# A helical minibinder against an IS110-like transposase domain

A glycine lay in the middle of the site, on a β-strand where the absence of a side chain left a shallow hollow among valines and alanines. The target was a bacterial transposase IS110-like N-terminal domain-containing protein, and the binder an 83-residue minibinder.

Target sequence: MTTRQRSTSSSTDPPVRREVVLGVDTHGEVHVAAVVSLLGKVLGTESFPATAVGYRRLLVWARKLGTVRRAGVEGTGTFGGGLSRYLLAQQIQVFEVNRPL

Starting binder: REEKKRRIRERLRKVREAKKKARKIMEAIKKEIEALAAAAPPPPPPPEEEIERLYDIYNPYLIKMVVFELKEARLERELEALQ

Predicted starting complex, target first:
Amino acid sequence: MTTRQRSTSSSTDPPVRREVVLGVDTHGEVHVAAVVSLLGKVLGTESFPATAVGYRRLLVWARKLGTVRRAGVEGTGTFGGGLSRYLLAQQIQVFEVNRPL
Amino acid sequence: REEKKRRIRERLRKVREAKKKARKIMEAIKKEIEALAAAAPPPPPPPEEEIERLYDIYNPYLIKMVVFELKEARLERELEALQ
């Protein structure tokens, strides 16, 4: 099943949108994502299934909050691998966030 | 299991330490960015390249903070569920 979409302008305006960062904590079958302004303010937090549909909904949601150029994903070789590949295909720079120590 | 709770508490301590280190670096870089932005003469503004370079250094730490905050919240819920 393929969804090839030419993005239609939704509620986003042409004016400069502020850049935000996306962070995702991967855990089993659910990914919890937060979108944060460059000043450190959390703009939203939401959970999405670890599925192709979930990845698309996550990015659509994040883009409603700002311009997403960079994202952090934990576990890119495990639970976060699918999300990381999806985000890279969407031309988003993915940073692998390793467990501390 | 008490051993599982001990492991979660240890991971929480490490995540919190990592957050503190990242926050210090982020705040130091943010002060530099604000100083450059405040020093810019009205016209023409200074080259955007230096501010962009500082954001390129800053953004990876901000990203770590976001992920570590989510992880901390999850670990706290897991610990509470075991008590």

All structures and binding outcomes here were computed, and none was measured.

The binder's second helix lay across that glycine, the target's G23, while its first helix met the target's P100 and L101. Each variant was compared with the reference, the best design up to that point.

## E78→R

The binder's E78, on the second helix, only grazed the target's H27. Modelling indicated that E78→R left the interface intact, and the reference stood. The arginine found no lasting partner, so charge at this peripheral position probably mattered little.

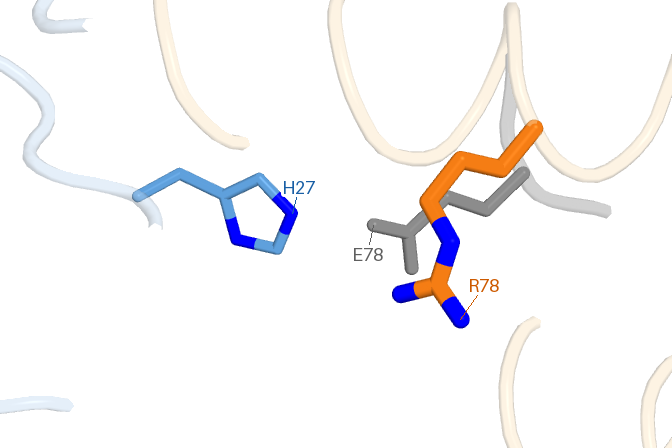
E78→R beside the target's H27, with the old side chain gray, the new one orange and target residues blue. Here and below, any dashes link polar atoms that lie close in one sampled model; the discussion ignores those that don't recur across predictions.

## L62→T and R74→N

The binder's L62 rested on the target's V21 and L38, while its R74 formed a salt bridge with the target's D25 and a hydrogen bond with H27. With both substitutions, the binder was predicted to hold the target less firmly. No reliable pose emerged. Threonine offers less nonpolar surface and asparagine is short and uncharged, so either could have been responsible.

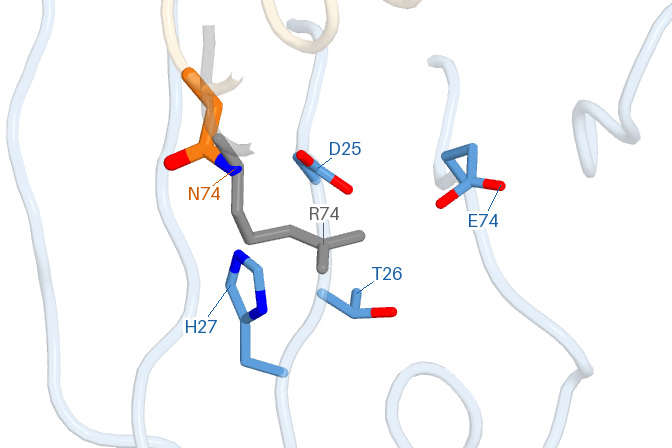
R74→N with the target's D25, H27 and E74.

## D56→E, V66→P and L70→F

The binder's D56 paired with the target's R70. Its V66 covered the target's G23, A34 and V36, and its L70 lay on V24, D25 and V32 through A34. The changes seemed to hurt predicted binding, and the binder could not be placed with confidence. Proline disrupts helical hydrogen bonding and phenylalanine may have been too bulky, but their effects were not separated.

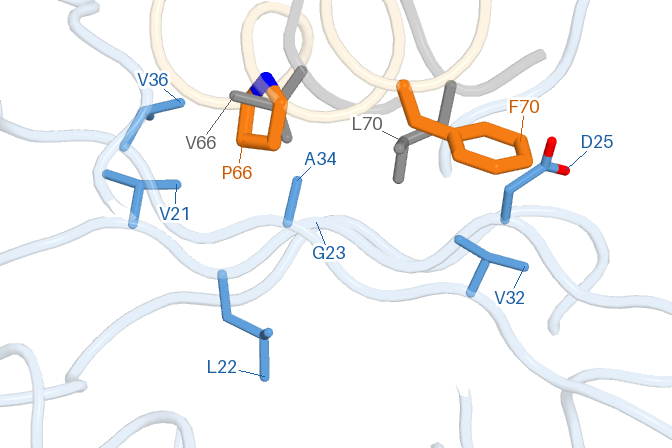
L70→F and V66→P over the target's G23, D25, V32, A34 and V36.

## K71→H

The binder's K71 lay against the target's E74 in a salt bridge. The histidine variant was predicted to bind about as tightly as the reference, which was retained. Histidine touched the target's E74 and R99, while the binder's R74 lost its hydrogen bond to the target's H27. The lysine's salt bridge appeared replaceable.

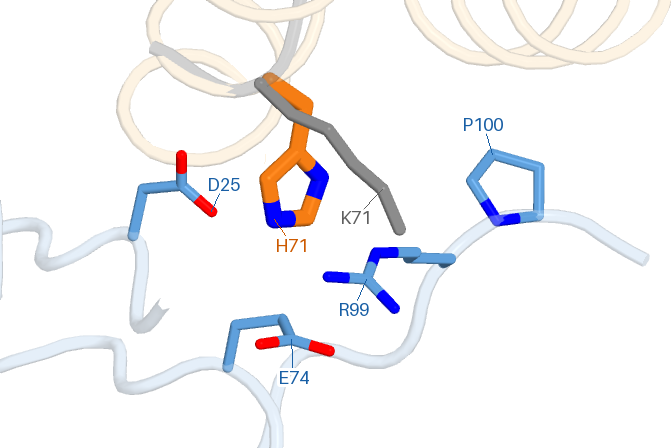
K71→H among the target's D25, E74, R99 and P100.

## R11→K, L62→A and K71→D

The binder's R11, on the first helix, sat near the like-charged R99 of the target. Its L62 covered the target's V21 and L38, and its K71 paired with the target's E74. With these substitutions, the predicted hold loosened and the pose became uncertain. Alanine may have left the nonpolar patch uncovered, or aspartate may have been repelled by the target's D25 and E74.

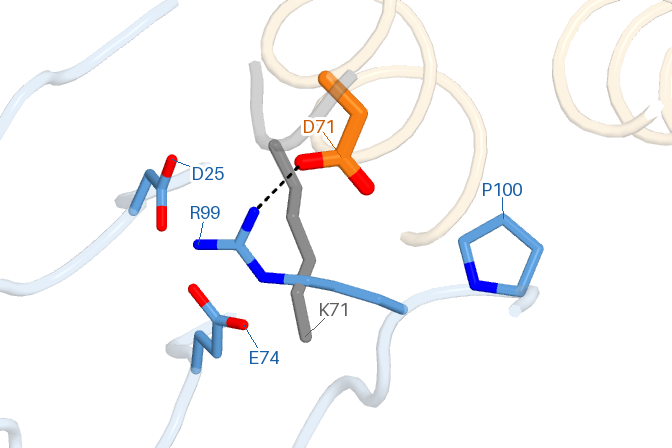
K71→D facing the target's D25, E74 and R99.

## Y58→T and F68→I

The binder's Y58 hydrogen-bonded to the backbone of the target's L38, and its F68 leaned on the target's V97 and P100. The calculation suggested that this pair preserved the strength of the interface, and the reference stayed. Neither new residue kept a steady contact, which implied that both aromatic rings were dispensable.

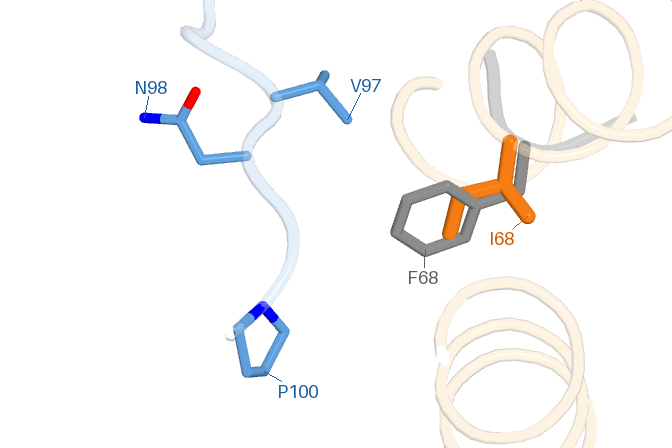
F68→I near the target's V97, N98 and P100.

## K71→I

Here the binder's K71, the salt-bridge partner of the target's E74, became isoleucine. With K71→I, the binder was predicted to grip more firmly, and this variant became the reference.

Isoleucine lay against the target's E74 and R99. The binder's V67 also gained contact with that glutamate, while its V66 lost the target's A34. Charged side chains have nonpolar stems, and isoleucine plausibly fitted against them without bringing a positive charge near the target's R99. Histidine had reached the same partners without benefit, perhaps because its ring is more polar.

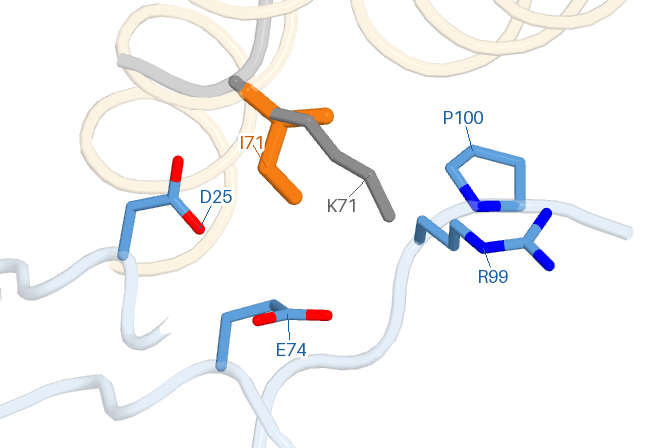
K71→I among the target's D25, E74, R99 and P100.

## Y58→V, L62→A and V66→L

In the new reference, the binder's Y58 merely brushed the target's L38, its L62 covered V21 and L38, and its V66 sat over G23 and V36. The substitutions appeared to harm predicted binding severely, leaving no dependable pose. Since the tyrosine had seemed dispensable, suspicion fell on the shortened side chain at binder position 62 and the lengthened one at 66.

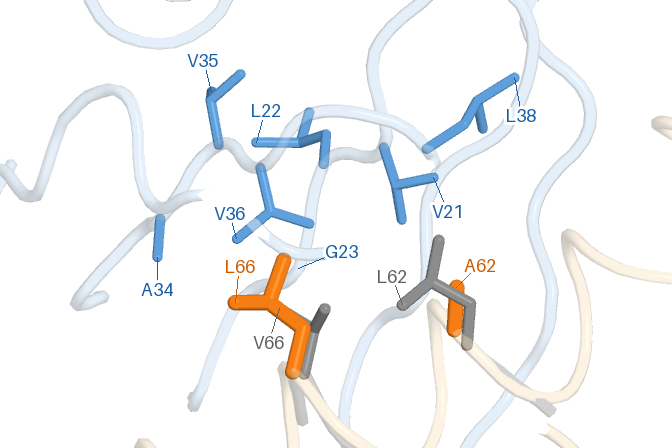
V66→L and L62→A over the target's V21, G23, V36 and L38.

## K14→N, L70→K and E78→R

The binder's K14 touched the target's L101 and hydrogen-bonded to its backbone. Its L70 lay on the target's strands around V24 and A33, and its E78 skimmed H27. This variant was expected to bind far more loosely, and its position was unresolved. E78→R alone had been neutral, so the likelier causes were a charge on a largely nonpolar surface or the loss of the binder's K14.

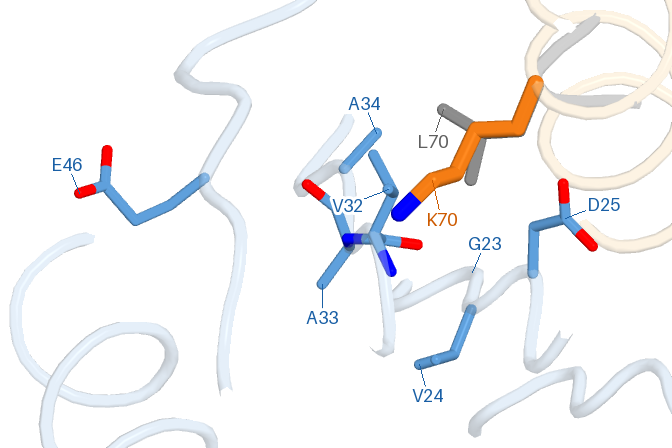
L70→K, overlaid on the reference pose, with the target's V24, D25, V32 and A34.

## M26→L and N59→T

The binder's M26, on the first helix, had no steady target contact, and its N59, on the second, touched the target's R70. With this pair, the computed hold tightened, and both substitutions were carried forward. Threonine still touched the target's R70 and leucine stayed out of contact, so the contacts neither explained the gain nor assigned it.

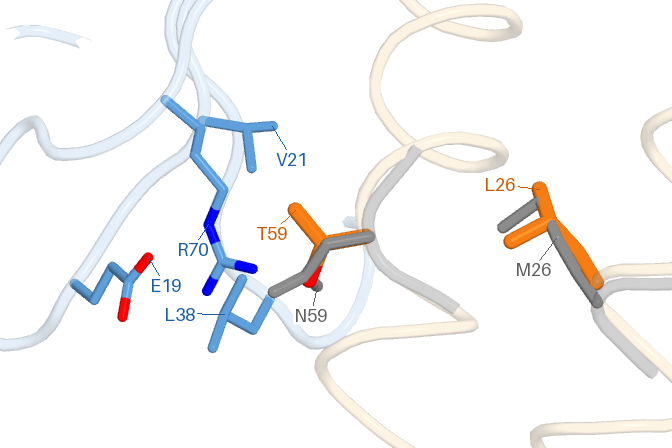
N59→T and M26→L, with the target's V21, L38 and R70.

## L62→V and L70→T

The binder's L62 met the target's V21 and L38, and its L70 spanned the strands bearing the target's V24 and A33. The model indicated that replacing both greatly weakened the interface, and it gave no trustworthy pose. Valine and threonine are shorter than leucine and branch near the backbone, so they may have reached the sheet poorly and suited the helix less well.

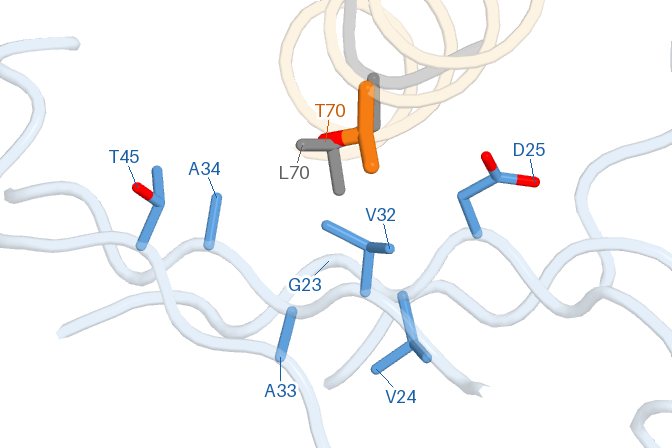
L70→T above the target's V24, D25, V32 and A34.

## F68→Y

The binder's F68 rested against the target's V97 and P100. With F68→Y, the binder was predicted to hold the target just as firmly, and the phenylalanine was kept. Tyrosine had the same neighbours, and its hydroxyl apparently added nothing at this tolerant position.

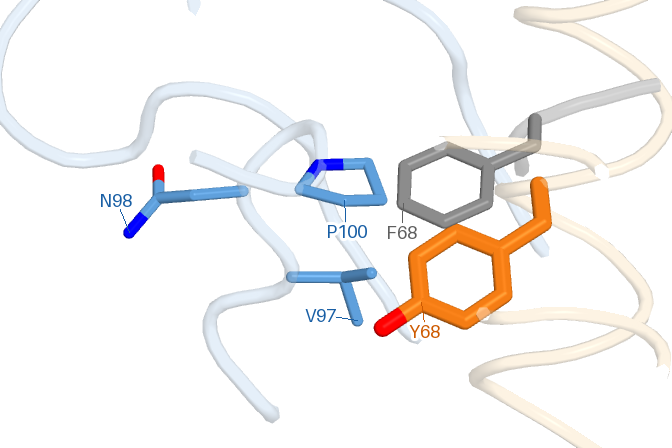
F68→Y beside the target's V97, N98 and P100.

## I63→V and L70→H

The binder's I63 nestled among the target's V21, R70, A71 and F95, while its L70 covered the surface around the target's V24 and A33. The pair seemed to damage predicted binding badly, and no clear pose was found. Valine may have underfilled the first site, or histidine may have been too polar and rigid for the second.

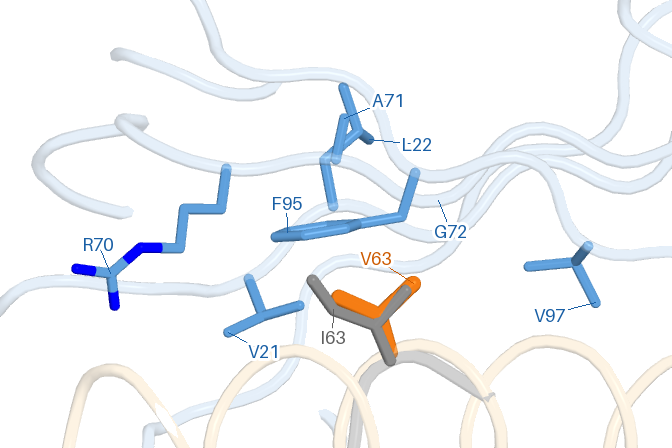
I63→V among the target's V21, R70, A71 and F95.

## V67→F and R74→K

The binder's V67 touched the target's G23, G72, E74 and V97. Its R74 engaged the target's D25 and H27, close to the like-charged R99. This variant was predicted to bind much more loosely and could not be positioned reliably. A ring over the glycines might have propped the helix off the sheet, while lysine lacks arginine's broad hydrogen-bonding group.

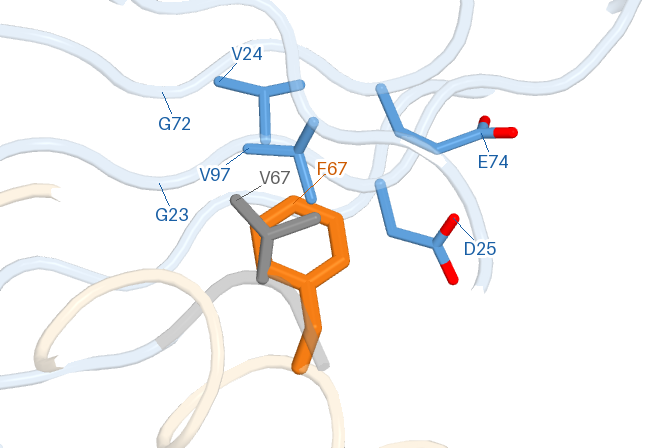
V67→F over the target's G23, G72, E74 and V97.

## Y58→R, L62→I and L70→K

The binder's Y58 hydrogen-bonded to the backbone of the target's L38, its L62 touched V21 and L38, and its L70 lay around V24 and A33. With these substitutions, the modelled hold loosened sharply and the pose was indeterminate. Lysine in place of the binder's L70 was again a plausible cause, although isoleucine's different branching could also have contributed.

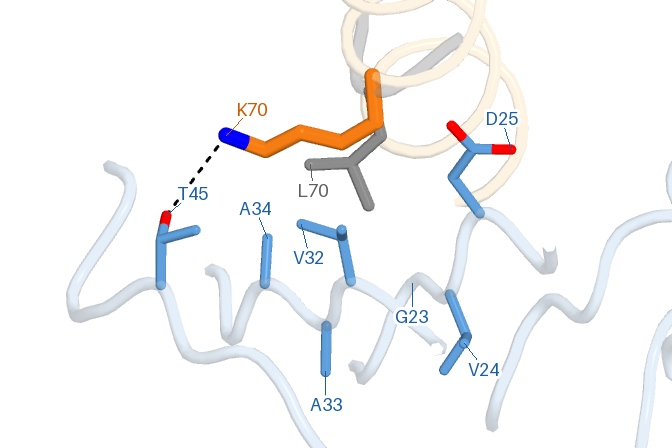
L70→K above the target's V24, D25, V32 and A34.

## V15→T, K20→R and P44→G

The binder's V15, on the first helix, rested on the target's P100. Its K20, on the same helix, and P44, in the connecting loop, had no steady target contacts. The calculation indicated a stronger interface, and the variant became the reference. Threonine only grazed the target's P100 and the other new residues stayed clear, leaving the gain unexplained by contacts.

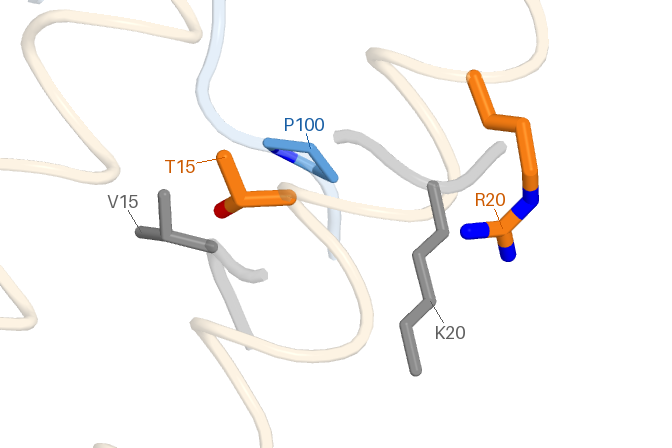
V15→T and K20→R, with the target's P100.

## D56→E, V66→I and L70→D

The binder's D56 formed a salt bridge with the target's R70, its V66 covered G23 and V36, and its L70 lay on V24, D25 and V32 through A34. With these changes, the binder was predicted to hold the target far less firmly.

The new aspartate touched only the target's V32 and the like-charged D25, suggesting both repulsion and lost packing. Glutamate gave up the salt bridge, while isoleucine kept valine's partners. Elsewhere, the binder gained contacts with the target's V21, V36 and L38 but lost others with R70 and G72.

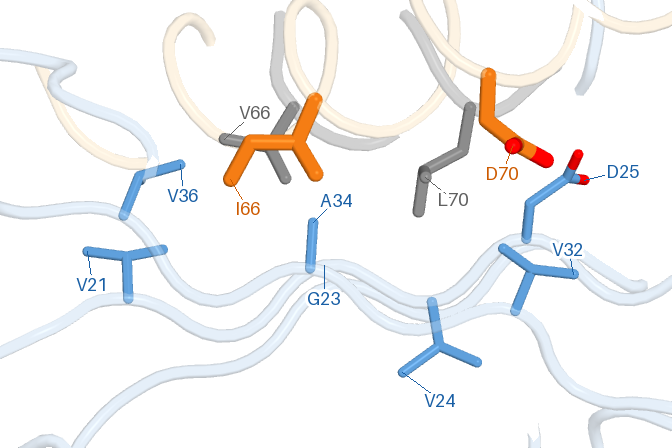
L70→D and V66→I over the target's G23, D25, V32 and V36.

## K14→M, K30→R and L62→G

The binder's K14 touched the target's L101, its K30 brushed L39, and its L62 covered V21 and L38. The substitutions appeared to hurt predicted binding greatly. Methionine reached the target's P100 and L101, and arginine hydrogen-bonded to the backbone of L39, but glycine made no lasting contact. Losing the leucine, with the added flexibility of glycine in a helix, probably outweighed those additions.

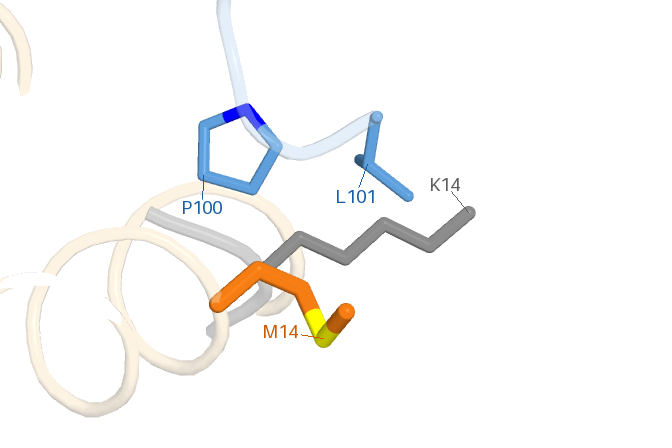
K14→M beside the target's P100 and L101.

## The design with V15→T, K20→R, M26→L, P44→G, N59→T and K71→I

The best design carried these six substitutions. It had a confidently modelled interface and was predicted to bind far better than the starting binder.

Final binder: REEKKRRIRERLRKTREAKRKARKILEAIKKEIEALAAAAPPPGPPPEEEIERLYDIYTPYLIKMVVFELIEARLERELEALQ

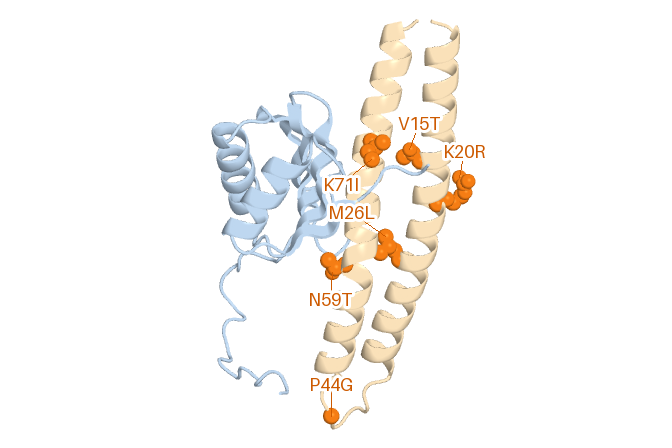
The final complex, with the target pale blue, the binder pale orange and side chains that differ from the start as orange spheres.

The predictions favored a helix that laid a close-fitting nonpolar stripe across the target's sheet. The binder's L62 covered the target's V21 and L38, its I63 sat between V21 and F95, its V66 and V67 lay over the hollow at G23, and its L70 spanned the strands around V24 and A33. Every variant that replaced either leucine fared worse, although each carried other substitutions too.

Beside that stripe, the predictions favored isoleucine at binder position 71, against the target's E74 and R99, the only gain traced to a single substitution. They also favored keeping the binder's R74 by the target's D25 and H27, and possibly its D56 by the target's R70. Binder positions 58, 68 and 78 appeared tolerant. The changes to avoid, as inferred from combined substitutions, were shorter or polar replacements for the leucines, charge at binder position 70, bulk over the target's glycines, and proline or glycine within the binding helix.